Target, a DUF393 domain-containing protein from an Acidobacteriota bacterium: MLLIAYDGECSLCIRRADWLKRQDTQAQLMLFPLQHPELVRMAPELAGRKLHGQVHGMDLTTREVFIAEELLRPLLRALPRWAWLTPFLLIPGLRSWIGRWFLSKT

Starting binder, a nanobody (VHH): EVQLVESGGGLVQTGDSLRLSCAASGSTLEILLMAWFRQAPGKQRELVARVFNEDNIGYADFAKVRFTISRDTAKQTVYLQMSSLRPEDTAVYYCAVVTSKGTYWGQGTQVTVSS

Backbone model:
């Protein structure tokens, strides 16, 4: 299961998080706004981090932390409809386009 | 330290209902999330449902309509109500709990759904 912390004060980020929830057919994603007090309990590894414009995540099993585009590979693997995009993360221009679609605001 | 006691599995017929229970003991450890997984013969273990609290519950697509997860925080117990059971639901069902120190697993309970 992959924990994703997003900016709960950014309307585009909220819409992306809601869209990701709809893609999560296997219930592999746990999405919390950065401002949620339960985030510190669930993921103390993210506590005290400065999350200035970057999405953060953690694998709840391995406790590995992912920042920004590092999230793309575990995120795509968690989403069966989009997992076929994973090899394209090796292509820098395409990785940036995929990252802007899934993680970044415009 | 954390012990998980699963119950409620068994043999049932297609269309029947079952309620699985998993009680966690060792109350000194804060349990953050409780979940049910299943593993059918020859298949990988898959998430059925997870519960953090009343406002953060997740189901796999195959479980969304027919299964309901619930948690009793006072008893540290998670339940899985399974309805309209089908032969493809036949599997070993595992309870899991997530803590800040790791994930703990039950030994599993067999659910068998006959035609």
């Amino acid at each position: 299961m992959l924990l994703i912390a997003y900016d709960g004060e950014c309307s585009l980020c909220i819409r992306r998080a809601d869209w990701l929830k709809r893609q999560d057919t296997q219930a592999q994603l746990m999405l919390f706004p950065l401002q949620h007090p339960e985030l510190v309990r669930m993921a103390p590894e993210l506590a005290g981090r400065k999350l200035h414009g970057q999405v953060h995540g953690m694998d709840l099993t391995t406790r590995e932390v992912f920042i920004a585009e590092e999230l793309l590979r575990p995120l795509l693997r968690a989403l069966p409809r989009w997992a076929w995009l994973t090899p394209f993360l090796l292509i820098p221009g395409l990785r940036s386009w995929i990252g802007r679609w899934f993680l970044s605001k415009t | 330290e954390v012990q998980l006691v699963e119950s409620g599995g068994g043999l049932v017929q297609t269309g029947d209902s079952l309620r699985l229970s998993c009680a966690a003991s060792g109350s000194t450890l804060e349990i953050l999330l409780m979940a049910w997984f299943r593993q059918a013969p020859g298949k990988q273990r898959e998430l059925v449902a997870r519960v953090f609290n009343e406002d953060n519950i997740g189901y796999a697509d195959f479980a969304k309509v027919r299964f309901t997860i619930s948690r009793d925080t006072a008893k540290q117990t998670v339940y899985l109500q399974m309805s309209s059971l089908r032969p493809e639901d036949t599997a070993v069902y595992y309870c899991a709990v997530v803590t800040s120190k790791g994930t703990y697993w039950g030994q599993g309970t067999q659910v068998t759904v006959s035609s």

The site on the target combined a hydrophobic patch (Met1, Met30, Phe32 and Met42) with the charged residues Glu38 and Arg41. Nearby were a loop running from Thr25 to Gln28 and the stretch from Leu60 to Arg63. The starting nanobody used both its CDR loops and its framework, with Leu47, Ala60 and Asp61 lying against the target's Thr25 loop. Residues are numbered sequentially along each chain, not by an antibody scheme.

All structures and binding effects here were computed, and it would take experiments to confirm them.

## Variant 1: G58A and G102Y

With G58A and G102Y together, predicted binding went up over the starting design. Binder position 58, in CDR2, only grazed target Ala27, whether as glycine or alanine. In CDR3, Gly102 had no consistent contact, while Tyr102 just reached target Arg63. Replacing glycines can stiffen a backbone, which may have mattered more than these light contacts, but neither change could be credited separately. Both were carried forward as the running best.

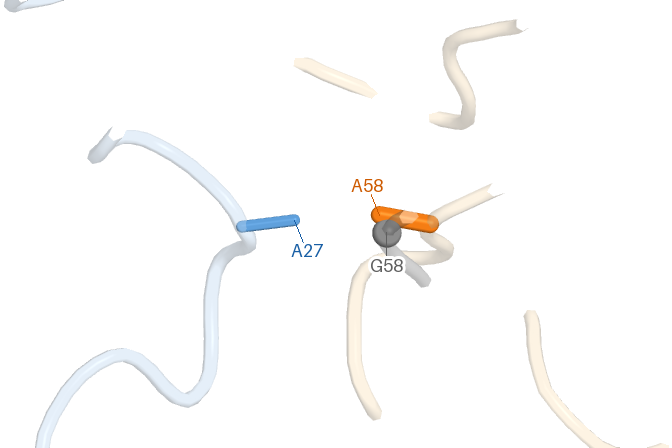
G58A beside target Ala27, with the old side chain in gray, the new one in orange and target residues in blue. In every panel, a dashed line is a polar contact in that particular model; the discussion ignores those that don't recur across predictions.

## Variant 2: L32Y and T103I

Following L32Y and T103I, predicted binding to the target was sharply reduced. The binder's Leu32, in CDR1, had rested against target Arg41 and Met42. Its Thr103, in CDR3, had hydrogen-bonded to the backbone of target Leu60 and leaned on Thr61. The variant could not be placed reliably on the target. Tyrosine added bulk and isoleucine removed a hydroxyl, so either or both could have been responsible.

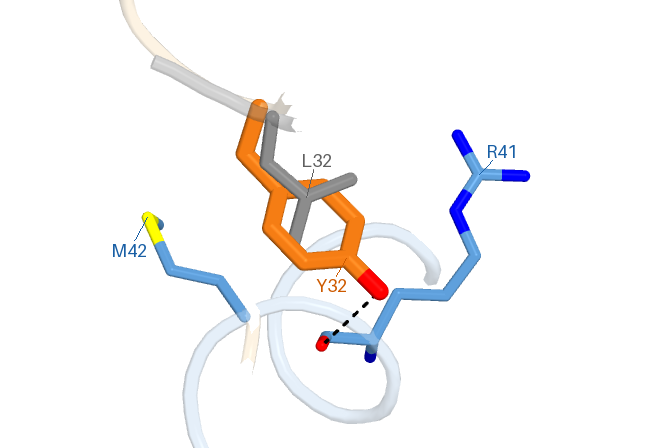
L32Y with target Arg41 and Met42.

## Variant 3: S100F

S100F left the binder's modelled hold on the target much looser than that of the running best. Ser100, in CDR3, had formed a hydrogen bond to target Arg63 through its backbone. Phenylalanine could in principle make the same bond, yet no dependable binding arrangement emerged. A large ring may not have fitted where the loop approached the target.

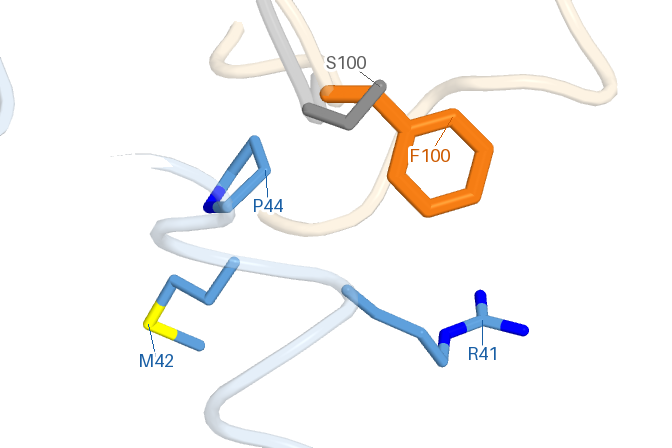
S100F with target Arg41, Met42 and Pro44.

## Variant 4: L32F

On L32F alone, predicted binding went up. The binder's Phe32 lay against target Arg41 and Met42, as leucine had, and framework Leu47 gained contact with target Met1. A flat aromatic ring is a good partner for both arginine and methionine side chains, so it probably covered the same surface more effectively. This variant became the running best.

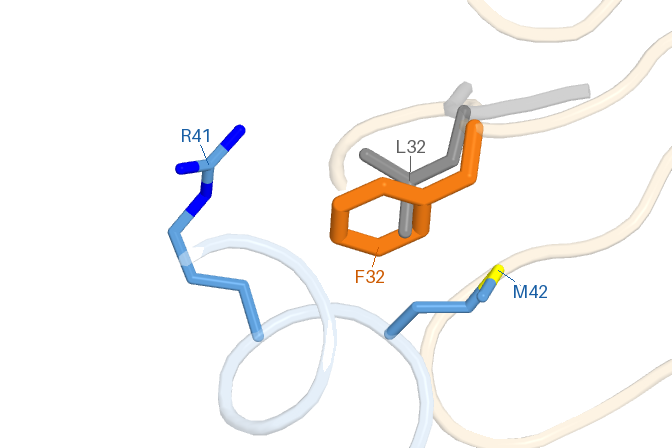
L32F with target Arg41 and Met42.

## Variant 5: F32Y and N53S

Following F32Y and N53S, computed binding was reduced. The binder's Tyr32 kept the contacts with target Arg41 and Met42 and added a hydrogen bond to the Arg41 backbone. In CDR2, Asn53 had hydrogen-bonded to target Glu38, whereas Ser53 had no lasting contact. Binder Glu30 also ended up near Glu38, bringing negative charges together. The lost bond and the repulsion may have outweighed the new bond, though the effects of the two changes could not be separated.

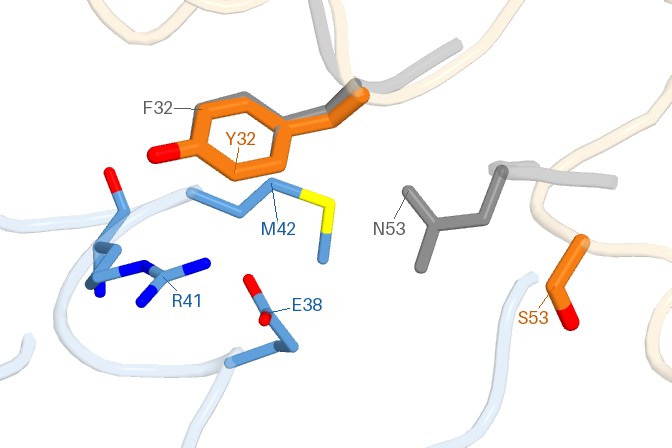
F32Y and N53S with target Glu38, Arg41 and Met42.

## Variant 6: F52Y

F52Y left the predicted hold looser than in the running best. Phe52, in CDR2, sat among target Met30, Phe32, Glu38 and Met42. Tyrosine kept those neighbors and hydrogen-bonded to Glu38, but binder Asn53 lost its own bond to that residue. The change thus traded one bond for another, and may have paid a price for bringing a hydroxyl into largely hydrophobic surroundings.

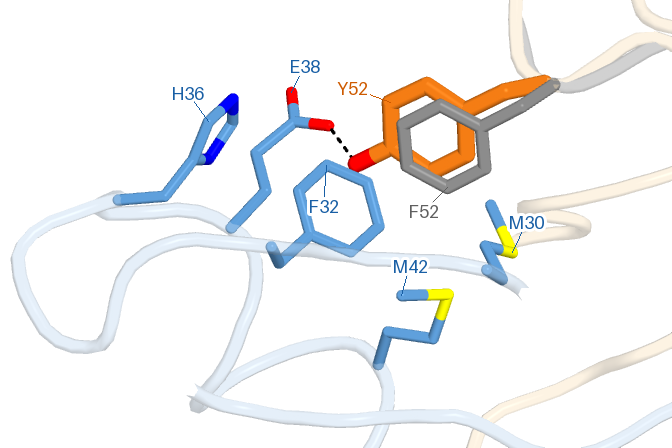
F52Y with target Met30, Phe32, His36, Glu38 and Met42.

## Variant 7: N53Y

With N53Y, modelled binding went down. Like the asparagine, binder Tyr53 hydrogen-bonded to target Glu38, and it also pressed against that residue. The contacts did not explain the loss, although covering a carboxylate with a bulky ring can cost it favorable interactions with water.

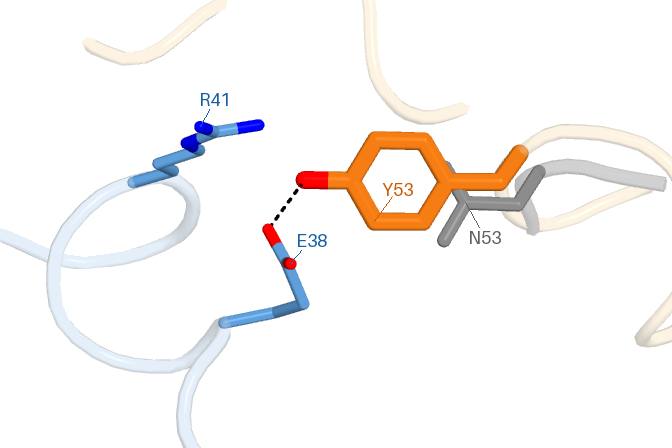
N53Y with target Glu38 and Arg41.

## Variant 8: A58L

Following A58L, predicted binding was greatly reduced. The binder's Ala58 had only brushed target Ala27, while leucine made full contact with it. More contact was not a better fit here. A plausible reading is that the space beside this target loop suited a methyl group, and that a longer, branched side chain crowded it.

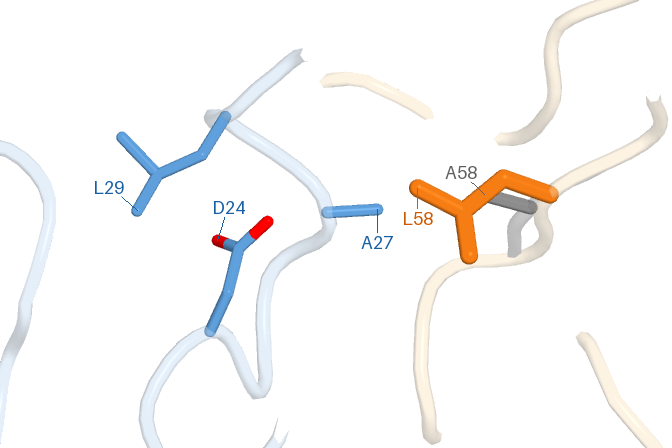
A58L with target Asp24, Ala27 and Leu29.

## Variant 9: L33H

L33H left the computed hold far looser than that of the running best. Leu33, in CDR1, had nestled against target Met30, and with histidine there the binder found no convincing position. A polar imidazole was probably a poor substitute for an aliphatic side chain on this hydrophobic patch.

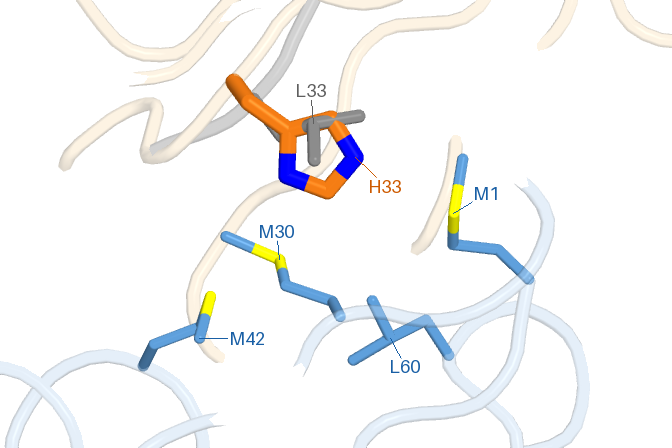
L33H laid onto the earlier design's pose, with target Met1, Met30, Met42 and Leu60.

## Variant 10: E30R

On E30R, predicted binding went up. Glu30, in CDR1, had formed a salt bridge with target Arg41. Arginine paired with target Glu38 instead, despite lying close to the positive charge of Arg41. Binder Val98 gained contact with target Met42, and binder Asn53 lost its hydrogen bond to Glu38. With both charges on offer, the target's acid appeared to be the more rewarding partner, though the added hydrophobic contact may also have helped. Arg30 joined the running best.

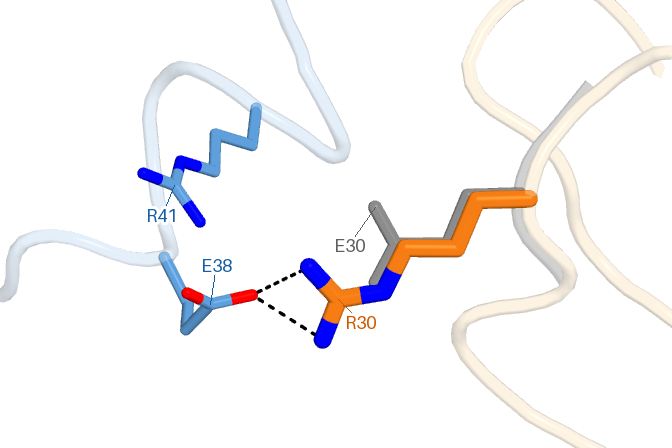
E30R with target Glu38 and Arg41.

## Variant 11: F32R

Following F32R, modelled binding was severely reduced. The binder's Phe32 had covered target Arg41 and Met42, and the arginine variant gave no trustworthy complex. The change removed the ring and put another positive charge near target Arg41 and binder Arg30, so lost packing and repulsion were both likely causes.

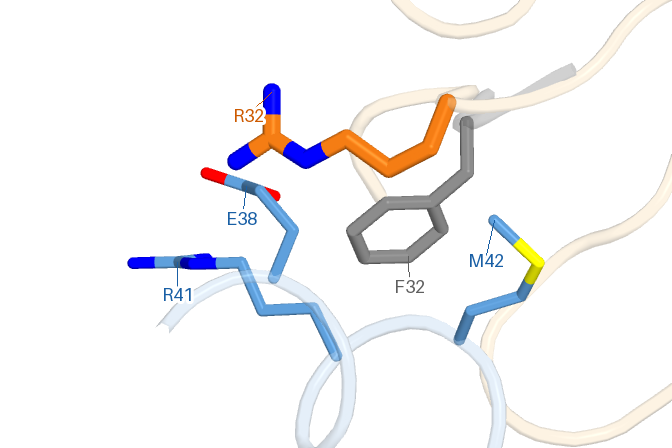
F32R with target Glu38, Arg41 and Met42.

## Variant 12: K101A

K101A left the predicted hold much looser than in the running best. This CDR3 position hydrogen-bonded to target Arg63 through its backbone, and alanine preserved the bond. The losses were next door: binder Val98 came away from target Met42, and binder Ser100 from target Pro44. The lysine side chain may have helped position the loop, even without a direct contact of its own.

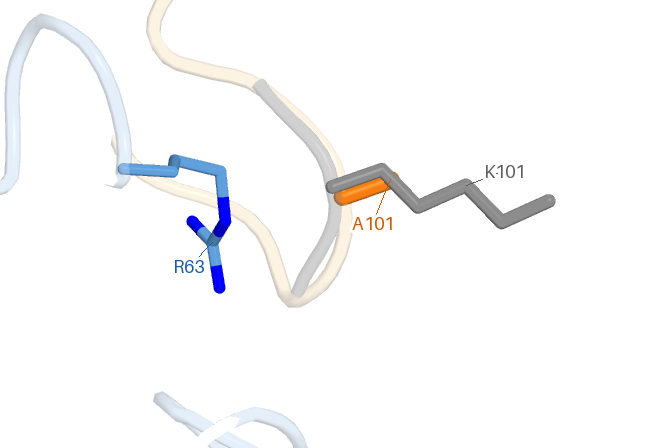
K101A with target Arg63.

## Variant 13: F52L

With F52L, computed binding went down steeply. Of the target residues surrounding the binder's ring (Met30, Phe32, Glu38 and Met42), leucine reached only Phe32. The effects spread, as binder Arg50 lost target Met1, Val98 lost Met42, and Lys101 lost its backbone bond to Arg63. Together with F52Y, this suggested that the spot needed the reach of an aromatic ring, preferably without a hydroxyl.

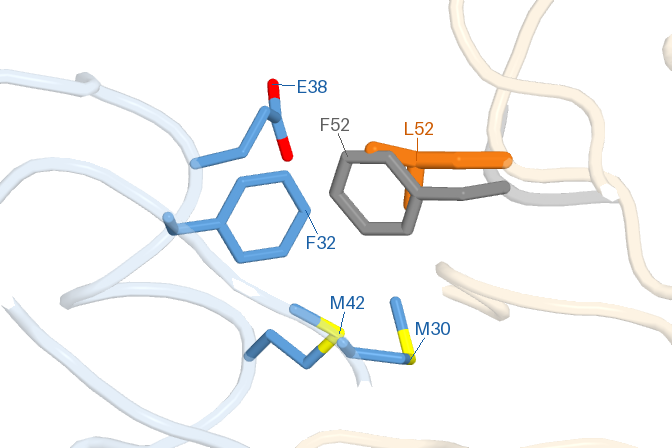
F52L with target Met30, Phe32, Glu38 and Met42.

## Variant 14: R50M

Following R50M, predicted binding was drastically reduced. Arg50, in CDR2, had lain along target Met1 and Met30 while hydrogen-bonding to the backbone of target Leu29. With methionine, the complex could not be modelled with any assurance. Methionine offers a long hydrophobic chain but cannot donate a side-chain hydrogen bond, so the arginine's polar tip was probably an important anchor.

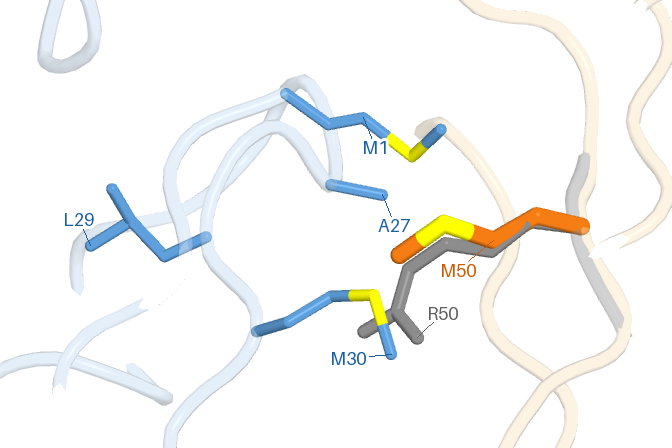
R50M laid onto the earlier design's pose, with target Met1, Ala27, Leu29 and Met30.

## Variant 15: T103V

T103V left the modelled hold looser than that of the running best. Binder Thr103 had hydrogen-bonded to the backbone of target Leu60, whereas valine merely skimmed Leu60 and Thr61. Framework Phe37 also lost contact with target Met1, and Lys101 lost its backbone bond to target Arg63. Since valine is nearly the same shape as threonine, the result pointed to the hydroxyl. Its loss may also have contributed in the earlier variant containing T103I.

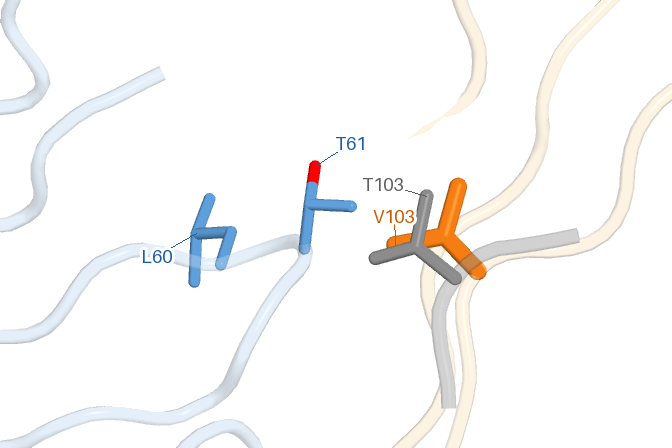
T103V with target Leu60 and Thr61.

## Variant 16: N53S

On N53S alone, predicted binding went up. By this stage binder Asn53 was only in glancing contact with target Glu38. Serine made no regular contact, and binder Val98 lost its contact with target Met42, so the contacts did not account for the gain.

The same change had been part of a weaker-binding prediction in variant 5, but there it came with F32Y and removed a hydrogen bond. With binder Arg30 now engaging Glu38, the asparagine may have become dispensable. Ser53 was kept in the running best.

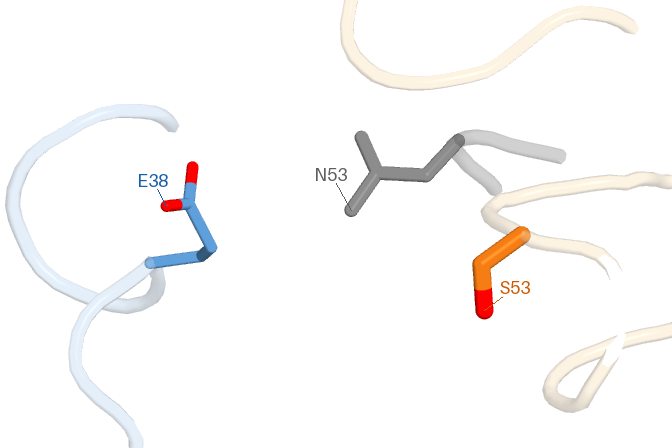
N53S with target Glu38.

## Variant 17: L33I

Following L33I, predicted binding was essentially unaltered. Binder Leu33 had touched target Met1 and Met30, while isoleucine touched Met30 and Met42. Binder Phe52 picked up target His36, and framework Phe37 lost Met1. Unlike histidine, isoleucine kept the position aliphatic, and the gains and losses seemed to cancel. The running best retained leucine.

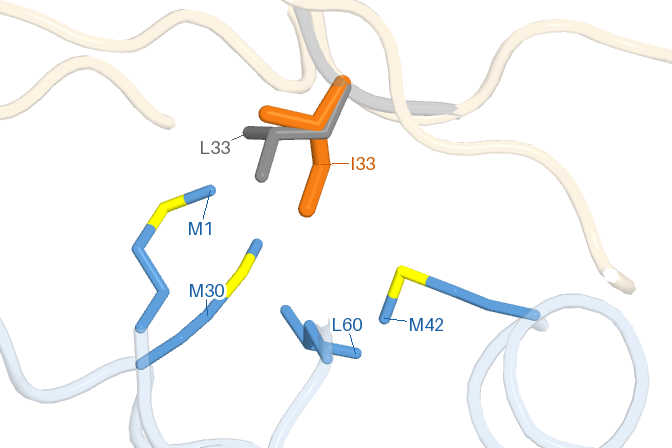
L33I with target Met1, Met30, Met42 and Leu60.

## Variant 18: N56V

N56V left the computed hold far looser than in the running best. Asn56, in CDR2, had only lightly touched target Met30 and Phe32, yet the valine variant had no credible placement on the target. Such faint contacts did not explain so large a loss. Asparagine can adopt backbone turns that beta-branched valine disfavors, so loop shape was a possible cause.

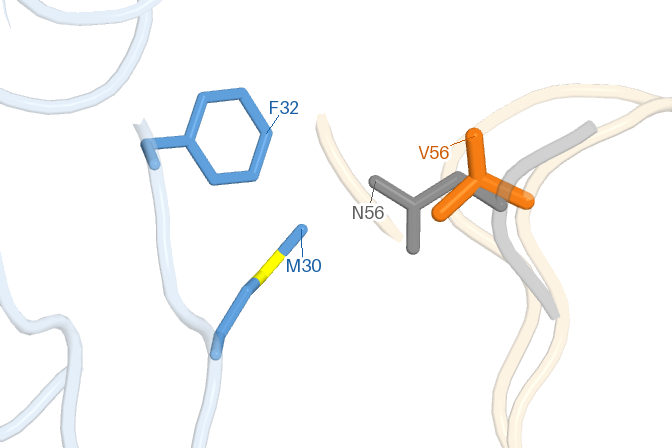
N56V laid onto the earlier design's pose, with target Met30 and Phe32.

## The resulting design and what the target favors

The best design overall was variant 16, carrying E30R, L32F, N53S, G58A and G102Y. It was predicted to bind far better than the starting nanobody, although confidence in its modelled interface was only moderate.

Final sequence: EVQLVESGGGLVQTGDSLRLSCAASGSTLRIFLMAWFRQAPGKQRELVARVFSEDNIAYADFAKVRFTISRDTAKQTVYLQMSSLRPEDTAVYYCAVVTSKYTYWGQGTQVTVSS

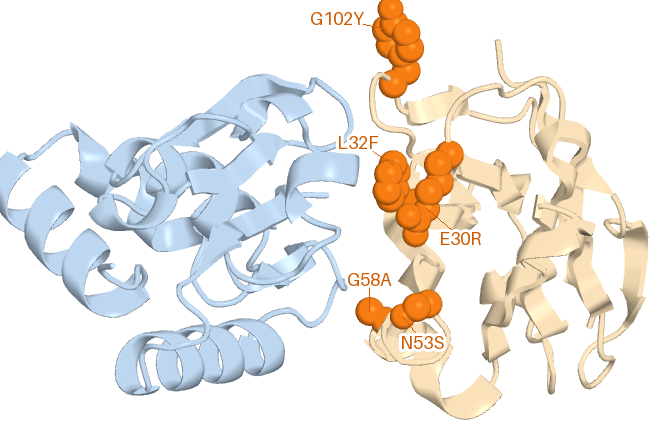
The whole final complex, with the target in pale blue, the binder in pale orange and the side chains that differ from the start as orange spheres.

The predictions favored a hydrophobic center on the binder: phenylalanine at 52 over target Met30, Phe32 and Met42, phenylalanine at 32 against target Arg41 and Met42, and leucine or isoleucine at 33 against target Met30. Framework Phe37 and Leu47 extended this surface over target Met1, while Ala60 and Asp61 met the target's Thr25 loop.

Around that center, they favored specific polar anchors. Binder Arg50 bonded to the backbone of target Ala27 and Leu29, Thr103 to the backbone of Leu60, and Arg30 to the side chain of Glu38. The CDR3 backbone at 99 and 100 held target Arg63. Small residues were preferred at binder positions 58 and 100, and at 53 once Arg30 was present.

The predictions argued against added bulk at those small positions, histidine at 33, arginine at 32, and either leucine or tyrosine at 52. They also argued against swapping Arg50 or Thr103 for nonpolar look-alikes. Binder Asn56 and Lys101 were best left alone, even though their side chains appeared to do little directly at the interface.